Biochemist: The target is an RNA methyltransferase from Alphaproteobacteria: MAIDEALSARLRDRLAGLEGVSEKKMFGGLCFMVNGHMVAAASRRNGEGRYLFRIGKENADAAARLGQSEPMIHNGRRMSGFYFVDADDCSDADFAEWMSVAVENAFSLPPKP

The starting antibody Fv is: VH: QVQLQESGPGLVKPSETLSLTCTVSGFSVSLYQAHWVRQAPGKGLEWLGVIYTSGFTEYNTPFTSRLTISVDTSKNQFSLKLSSVTAADTAVYYCARHYKSVLDHWGQGTLVTVSS VL: EIVLTQSPDFQSVTPKEKVTITCRASQSAKKHLHWYQQKPDQSPKLLIKHKSELVSGIPSRFSGSGSGTDFTLTINSLEAEDAATYYCQQTLKLPVTFGQGTKLEIK

Co-folded model of the target and the binder:
């Protein structure tokens, strides 16, 4: 995976003006944090762009209502509250909703020192 | 069962504000995006805007200065206000639910006529 | 903005004929192209979502196909009840846009 500047800029623009935003390079992509909690990440591998959204395990129903996502699997285990979305096929309205739920989830958590 | 129902005054005077309510049953307005679409008599469909579950909105460019879409979770309703109306705003107005990337349920529509 | 152009604007057809309506997008809509049927004095009714997915409860004589910028709604063996105006819609990019409509009449 590699950093995709356009996808990363889109995430950055959606987070503009929020307090506590930071960025971290992770696993060949760029991850965006709010108060130390991951919100979203963007990457591209073999021409395929993809978002990872952290909406929280309590919001699985929101992912189901949005559809067209895959739960994150890491070392054979499902990472509750994390969803991959094909970035090149994500509509503007769905992207905005994914980001909205992810940001709300991050703000619902205690800030990390 | 999912239902949406638009209501409001059928006649609005030029330069005044058009105000509509979309009353919803079968789902919570706090859990779904909703869109507003209008159709002038004998014409095609025109998208007005969307309200997200957060309450954030996005509007079609010609309407950004005149349009307000809102939600009232206690009444399970969406609302639309369009200010400074002219005869060009005469149309049937629809609200629609966003589910799995599509507008899957629409209200019956309500005709609003802008006339002196 | 993605502009959708339908063809034809109007078609008068005989029952049991195959009807084809096309929708051309000014740029790729990917899979986010949907088809609606609207009868007089009714709201639009979703028929096909995401190019080719038939909505539950819609008769199987309706089908959708296409890719990228060129999309087709097909009605196999037209029924009298299919007289309506048909719209394509894209939801990939805001603003959401519709084609200008295709009116079908039965002879």
């Amino acid at each position: 995976m590699a950093i995709d500047e356009a996808l990363s800029a889109r995430l950055r623009d959606r987070l503009a003006g929020l307090e506590g935003v930071s960025e971290k390079k992770m696993f060949g992509g760029l991850c965006f944090m709010v108060n130390g909690h991951m919100v979203a990440a963007a990457s591209r591998r073999n021409g395929e762009g993809r978002y990872l959204f952290r909406i929280g395990k309590e919001n699985a129903d929101a992912a189901a209502r949005l559809g067209q996502s895959e739960p994150m699997i890491h070392n054979g285990r499902r990472m509750s509250g994390f969803y991959f979305v094909d970035a090149d096929d994500c509509s503007d309205a769905d992207f905005a909703e994914w980001m909205s739920v992810a940001v709300e989830n991050a703000f619902s958590l205690p800030p990390k020192p | 069962q999912v239902q949406l129902q638009e209501s409001g005054p059928g006649l609005v005077k030029p330069s005044e504000t058009l105000s509509l309510t979309c009353t919803v049953s079968g789902f919570s307005v706090s859990l779904y995006q909703a869109h507003w679409v209008r159709q002038a008599p004998g014409k095609g469909l025109e998208w007005l805007g969307v309200i997200y579950t957060s309450g954030f909105t996005e509007y079609n460019t010609p309407f950004t200065s005149r349009l307000t879409i809102s939600v009232d979770t206690s009444k399970n309703q969406f609302s639309l206000k369009l200010s400074s109306v002219t005869a060009a705003d005469t149309a049937v107005y629809y609200c629609a639910r966003h589910y799995k990337s599509v507008l899957d349920h629409w209200g019956q529509g309500t005709l609003v006529t802008v006339s002196s | 903005e993605i502009v959708l152009t339908q063809s034809p604007d109007f078609q008068s057809v005989t029952p049991k004929e195959k009807v084809t309506i096309t929708c051309r997008a000014s740029q790729s809509a990917k899979k986010h192209l949907h088809w609606y049927q609207q009868k007089p004095d009714q709201s639009p009714k979703l028929l096909i979502k995401h190019k080719s997915e038939l909505v539950s409860g819609i008769p199987s004589r309706f089908s959708g196909s296409g890719s990228g910028t060129d999309f087709t709604l097909t009605i196999n063996s037209l029924e009298a009840e299919d007289a309506a105006t048909y719209y394509c819609q894209q939801t990939l990019k805001l603003p959401v846009t519709f084609g200008q409509g295709t009116k079908l009449e039965i002879k």

All structures and binding outcomes here are computed predictions rather than measurements.

Numbering sequentially along each chain, heavy (HC) and light (LC), what does LC Lys93→Gly do?

Structural biologist: Predicted affinity falls. Both residues only graze target Asp92 from CDR-L3, and HC contacts are even gained, so the contacts don't explain it. Glycine may loosen the loop.

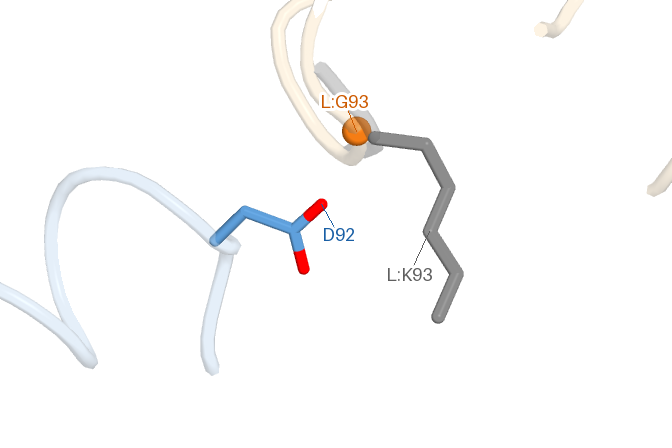
LC Lys93→Gly beside target Asp92, with the old side chain gray, the new residue orange and the target blue. The close-ups each come from a single predicted structure, whose polar contacts are dashed; the description keeps to bonds found in a majority of the models.

Biochemist: What about LC His32→Asn with LC Val96→Glu?

Structural biologist: This variant is expected to be a stronger binder and becomes the baseline. In CDR-L1, asparagine gives up histidine's hydrogen bond to the target Asp89 backbone. In CDR-L3, glutamate brushes target Ala93, where valine has no steady contact. HC Ser101 gains a hydrogen bond to target Ser91, which may help, but neither substitution can be credited alone.

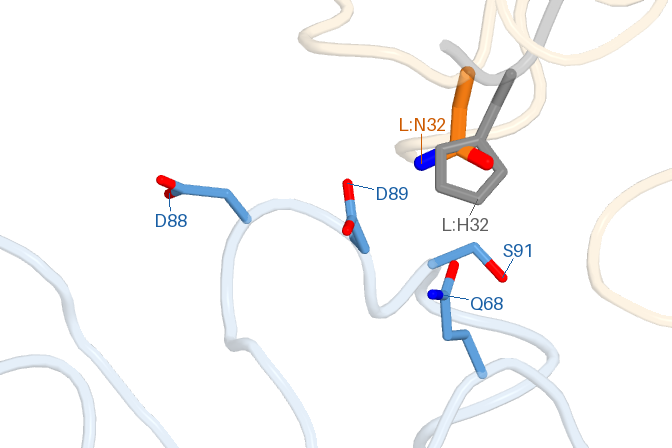
LC His32→Asn near target Gln68, Asp88, Asp89 and Ser91.

Biochemist: And HC Lys100→Leu with LC Leu94→Tyr?

Structural biologist: The pair lowers predicted affinity. In CDR-H3, leucine trades lysine's contact with target Gly67 for packing and a backbone hydrogen bond with target Arg65, while the tyrosine adds contacts with target Ala93. However, HC Tyr52 loses target Ala93 and Glu97, and HC Ser101 loses its bond to target Ser91. Those losses may outweigh the gains.

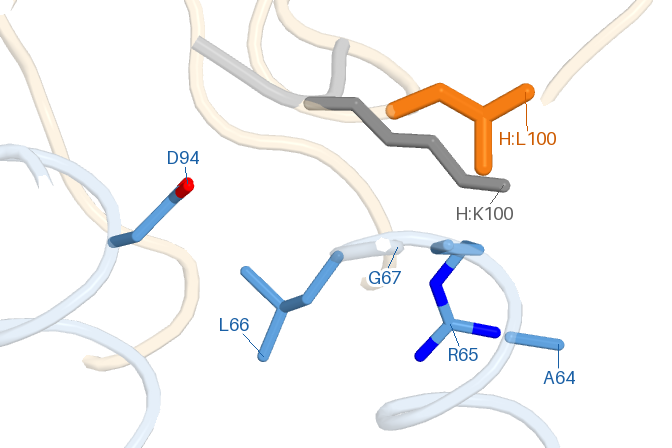
HC Lys100→Leu near target Arg65, Leu66 and Gly67.

Biochemist: How does HC Tyr52→Arg with LC Lys30→Asn fare?

Structural biologist: Predicted affinity falls sharply. The CDR-H2 tyrosine lies against a target helix at Ala93, Ala96 and Glu97. Arginine keeps only the Ala96 contact and comes close to target Arg14, so lost packing and charge repulsion are plausible causes. The asparagine may also contribute, since it replaces packing against target Asp88 with a hydrogen bond to its backbone.

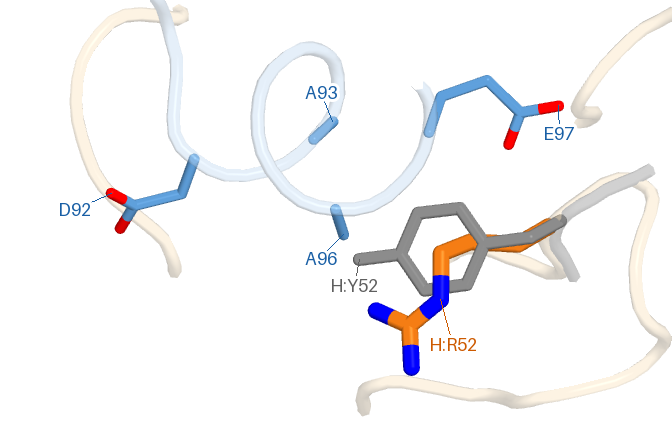
HC Tyr52→Arg near target Ala93, Ala96 and Glu97.

Biochemist: What happens with LC Asn32→Val and LC Leu92→Phe?

Structural biologist: Predicted affinity rises, and both are carried forward. Valine rests against target Asp89 and Ser91, which asparagine hardly reaches, suggesting that a compact nonpolar group fits here. Phenylalanine preserves leucine's backbone hydrogen bond with target Asp92. Nearby, LC Lys31 gains a salt bridge to target Asp86 and a backbone bond with target Asp88. The credit belongs to the pair.

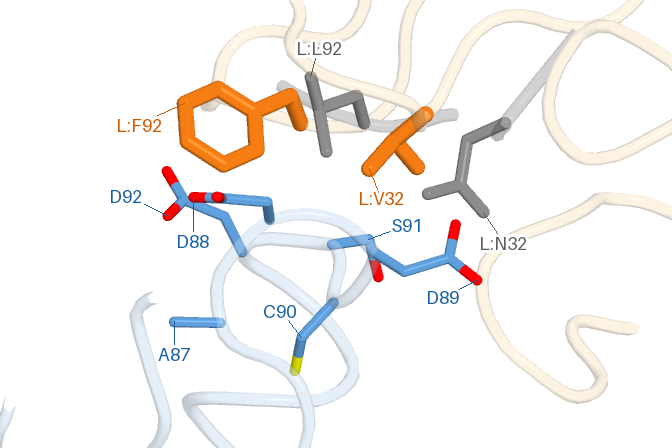
LC Leu92→Phe and LC Asn32→Val beside target residues Ala87 through Asp92.

Biochemist: What about HC Ser101→Pro with LC Thr91→Arg?

Structural biologist: A much weaker binder is expected. In the baseline, the serine hydrogen-bonds to target Ser91 and Asp94, and the threonine pairs backbone to backbone with target Asp92. The variant has no reliable bound arrangement. Proline lacks both a hydroxyl and a backbone NH, and arginine may crowd the site, so either could be responsible.

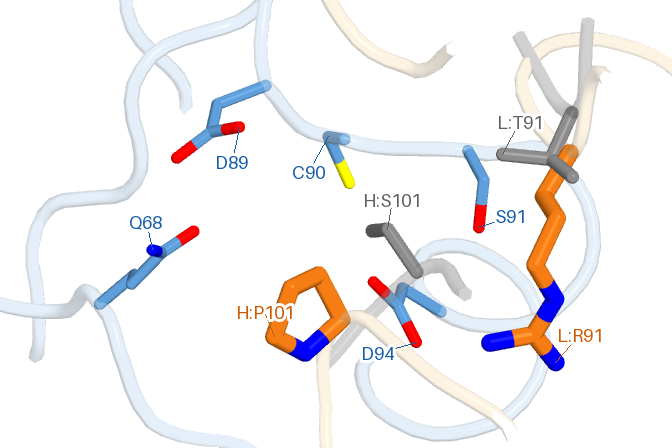
HC Ser101→Pro and LC Thr91→Arg near target Asp89, Ser91 and Asp94.

Biochemist: And HC Tyr52→Ile alone?

Structural biologist: Predicted affinity is essentially unchanged, so tyrosine stays. Isoleucine retains contact with target Ala96 and Glu97 but not Ala93, while HC Gln33 switches from packing against target Glu97 to hydrogen-bonding with it. An aromatic ring seems dispensable if a hydrophobic side chain still covers this helix.

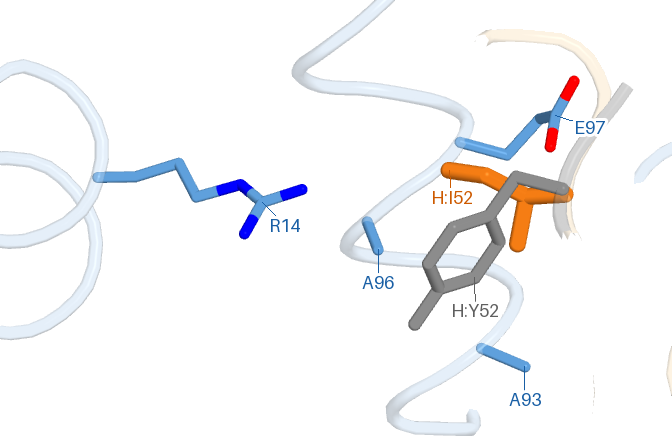
HC Tyr52→Ile near target Arg14, Ala93, Ala96 and Glu97.

Biochemist: What does LC Lys30→Gly do?

Structural biologist: It brings a large fall in predicted affinity. This CDR-L1 lysine leans against target Asp88, although it also sits near the like charge of target Arg44. With glycine, the antibody cannot be placed confidently. Lost packing or a more flexible loop may cost more than relieving the repulsion gains.

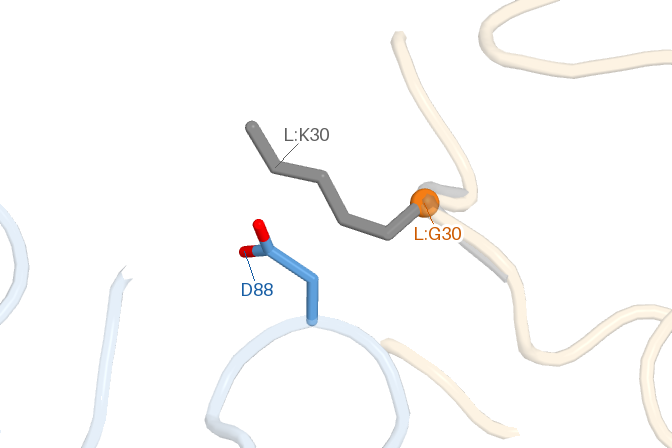
LC Lys30→Gly laid onto the baseline pose, beside target Asp88.

Biochemist: How about HC Lys100→His with LC Leu94→Arg?

Structural biologist: This is expected to be a far weaker binder. The baseline lysine touches target Gly67, and the leucine packs against target Asp92 while bonding to it through the backbone. The variant's position is too uncertain to assign contacts or blame. Offering a positive charge near an aspartate evidently guarantees nothing.

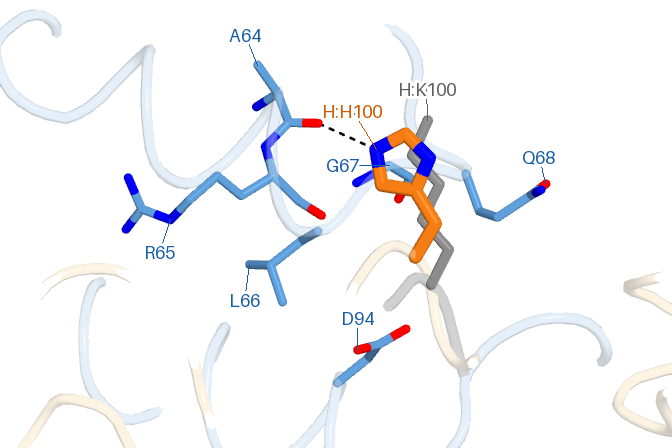
HC Lys100→His near target Arg65, Gly67 and Gln68.

Biochemist: What comes of HC Gln33→Phe?

Structural biologist: Predicted affinity holds about level, and the baseline stands. In CDR-H1, phenylalanine keeps glutamine's packing against target Ala93 and Glu97 but loses its hydrogen bond to the Ala93 backbone. Gains elsewhere, including a backbone bond between HC Lys100 and target Arg65, may offset contacts that HC Tyr52 and HC Thr53 lose with target Glu97.

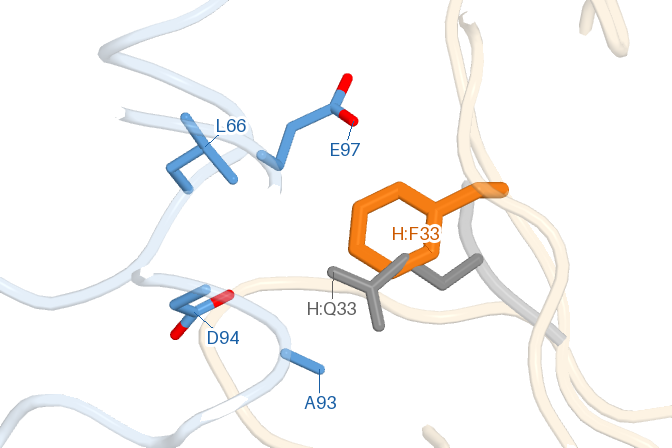
HC Gln33→Phe near target Leu66, Ala93, Asp94 and Glu97.

Biochemist: And its neighbor, HC Tyr32→Arg?

Structural biologist: Predicted affinity falls steeply. Tyrosine lies against target Arg65, and no dependable complex emerges with arginine in its place. An aromatic ring is a good partner for an arginine side chain, whereas a second positive charge would probably repel it.

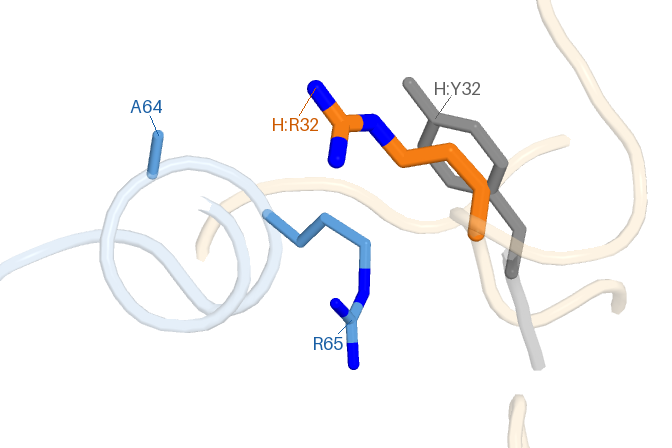
HC Tyr32→Arg beside target Ala64 and Arg65.

Biochemist: What about LC Phe92→His with LC Lys93→His?

Structural biologist: The prediction is a weaker binder. LC position 92 keeps its backbone bond with target Asp92, and LC position 93 still only skims that residue. Elsewhere, LC Val32 loses contact with target Ser91, as does LC His50 with target Asp89. The replaced side chains may therefore help position neighboring loops.

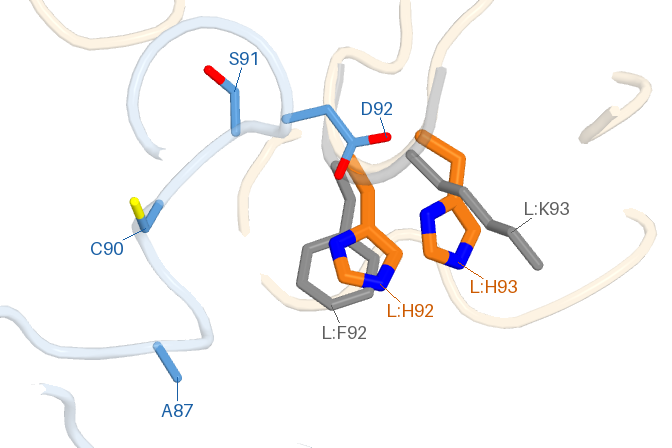
LC Phe92→His and LC Lys93→His near target Ala87, Cys90, Ser91 and Asp92.

Biochemist: How does LC Thr91→Ile turn out?

Structural biologist: It is expected to be a much weaker binder. Threonine's link to target Asp92 runs through the backbone, which isoleucine could in principle preserve, yet the variant finds no convincing placement. The contacts leave this unexplained; threonine's smaller size or hydroxyl may support the shape of CDR-L3.

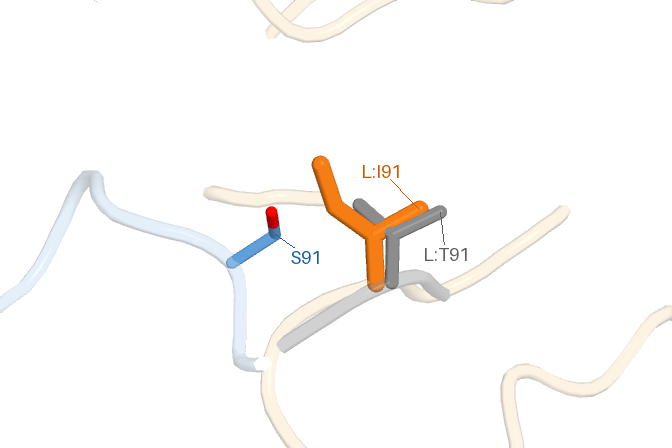
LC Thr91→Ile laid onto the baseline pose, beside target Ser91.

Biochemist: And HC Tyr52→Trp with LC Phe92→His?

Structural biologist: Here predicted affinity falls. Tryptophan keeps tyrosine's packing and adds a hydrogen bond to the target Ala93 backbone, while histidine retains the backbone bond with target Asp92. LC Val32 again loses target Ser91. Both variants containing LC His92 share that loss, which casts suspicion on the histidine, though neither isolates it.

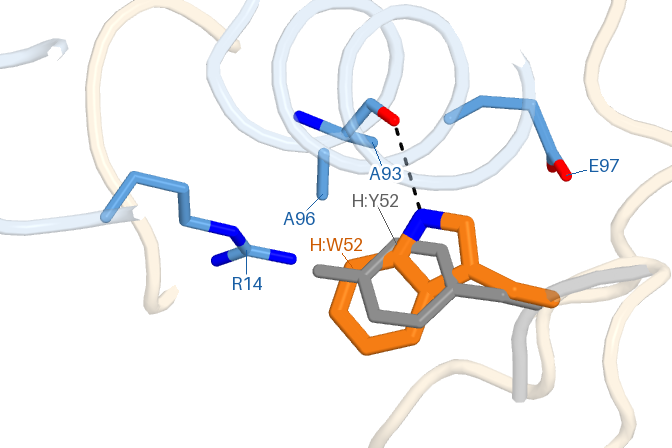
HC Tyr52→Trp near target Arg14, Ala93, Ala96 and Glu97.

Biochemist: What happens with HC Leu31→Thr and HC Ser101→Arg?

Structural biologist: Predicted affinity falls a long way. Threonine keeps leucine's backbone bond to target Arg65 but loses the packing. Arginine reaches target Gln68 and forms a salt bridge with target Asp89, giving up serine's bonds to target Ser91 and Asp94. The antibody shifts, and HC Gln33 loses target Ala93 and Glu97. The salt bridge apparently cannot repay that disruption.

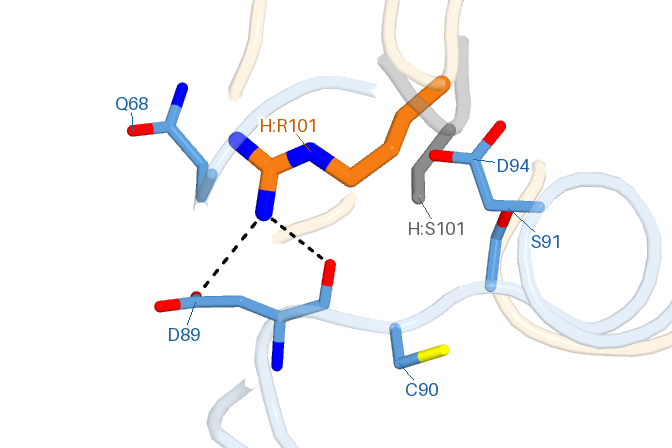
HC Ser101→Arg near target Gln68, Asp89, Ser91 and Asp94.

Biochemist: What about HC Gln33→Met?

Structural biologist: A stronger binder is expected, making this the new baseline. Methionine keeps the packing against target Glu97 but drops glutamine's contacts with target Ala93. HC Lys100 exchanges its target Gly67 contact for a backbone bond with target Arg65, and HC Ser101 loses its bonds to target Ser91. These changes don't clearly explain the gain. A flexible nonpolar chain may fit better than glutamine's amide or phenylalanine's rigid ring.

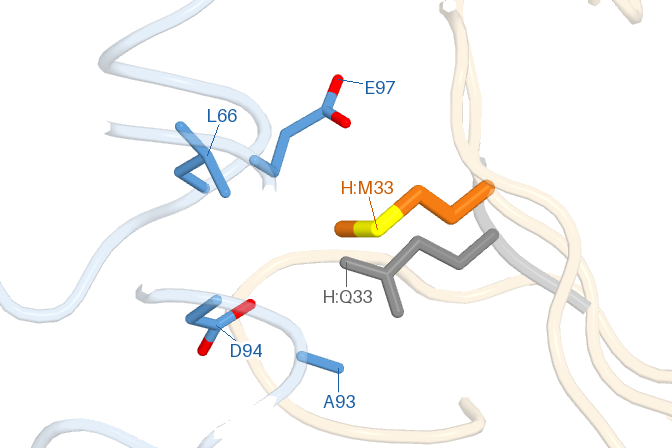
HC Gln33→Met near target Leu66, Ala93, Asp94 and Glu97.

Biochemist: Which design is best overall?

Structural biologist: The one carrying HC Gln33→Met, LC His32→Val, LC Leu92→Phe and LC Val96→Glu. Its interface is confidently modelled, and its predicted affinity is far above that of the starting design: VH: QVQLQESGPGLVKPSETLSLTCTVSGFSVSLYMAHWVRQAPGKGLEWLGVIYTSGFTEYNTPFTSRLTISVDTSKNQFSLKLSSVTAADTAVYYCARHYKSVLDHWGQGTLVTVSS VL: EIVLTQSPDFQSVTPKEKVTITCRASQSAKKVLHWYQQKPDQSPKLLIKHKSELVSGIPSRFSGSGSGTDFTLTINSLEAEDAATYYCQQTFKLPETFGQGTKLEIK

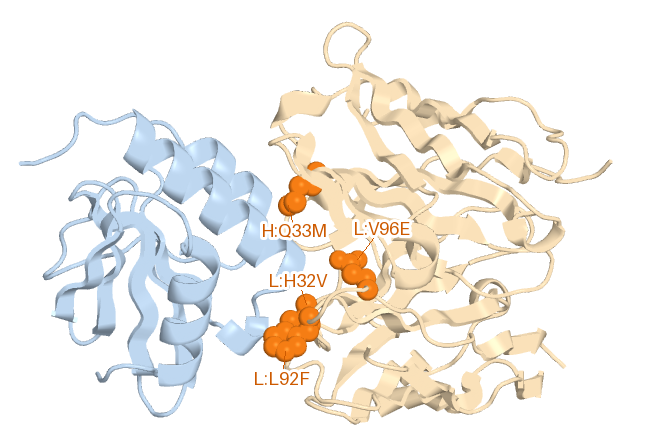
The final complex, with the target pale blue, the binder pale orange and side chains that differ from the start as orange spheres.

Biochemist: So what does this target want from a binder?

Structural biologist: The predictions favor close packing and hydrogen bonds around target Arg65 and the acidic stretch from target Asp88 to Glu97. Keep nonpolar or aromatic side chains against Arg65, as HC Leu31, Tyr32 and Tyr99 provide. Along the target helix, they favor methionine at HC 33 and tyrosine or isoleucine at HC 52, with HC Thr53 bonding to target Glu97, and HC His98 and the small HC Ser101 bonding to target Asp94.

LC Lys30, Lys31 and a compact Val32 cover target Asp88, Asp89 and Ser91. The CDR-L3 backbone holds target Asp92, and the favored loop has LC Thr91, Phe92, Lys93 and Leu94. Support for LC Val32, Phe92 and Glu96 comes only from paired substitutions.

Avoid glycine at LC 30 or 93, isoleucine at LC 91 and probably histidine at LC 92. Be wary of adding arginine just because the site is acidic. Target Arg14 and Arg65 lie close by, and every variant introducing arginine is predicted to bind much more weakly, although only HC Tyr32→Arg tests it alone.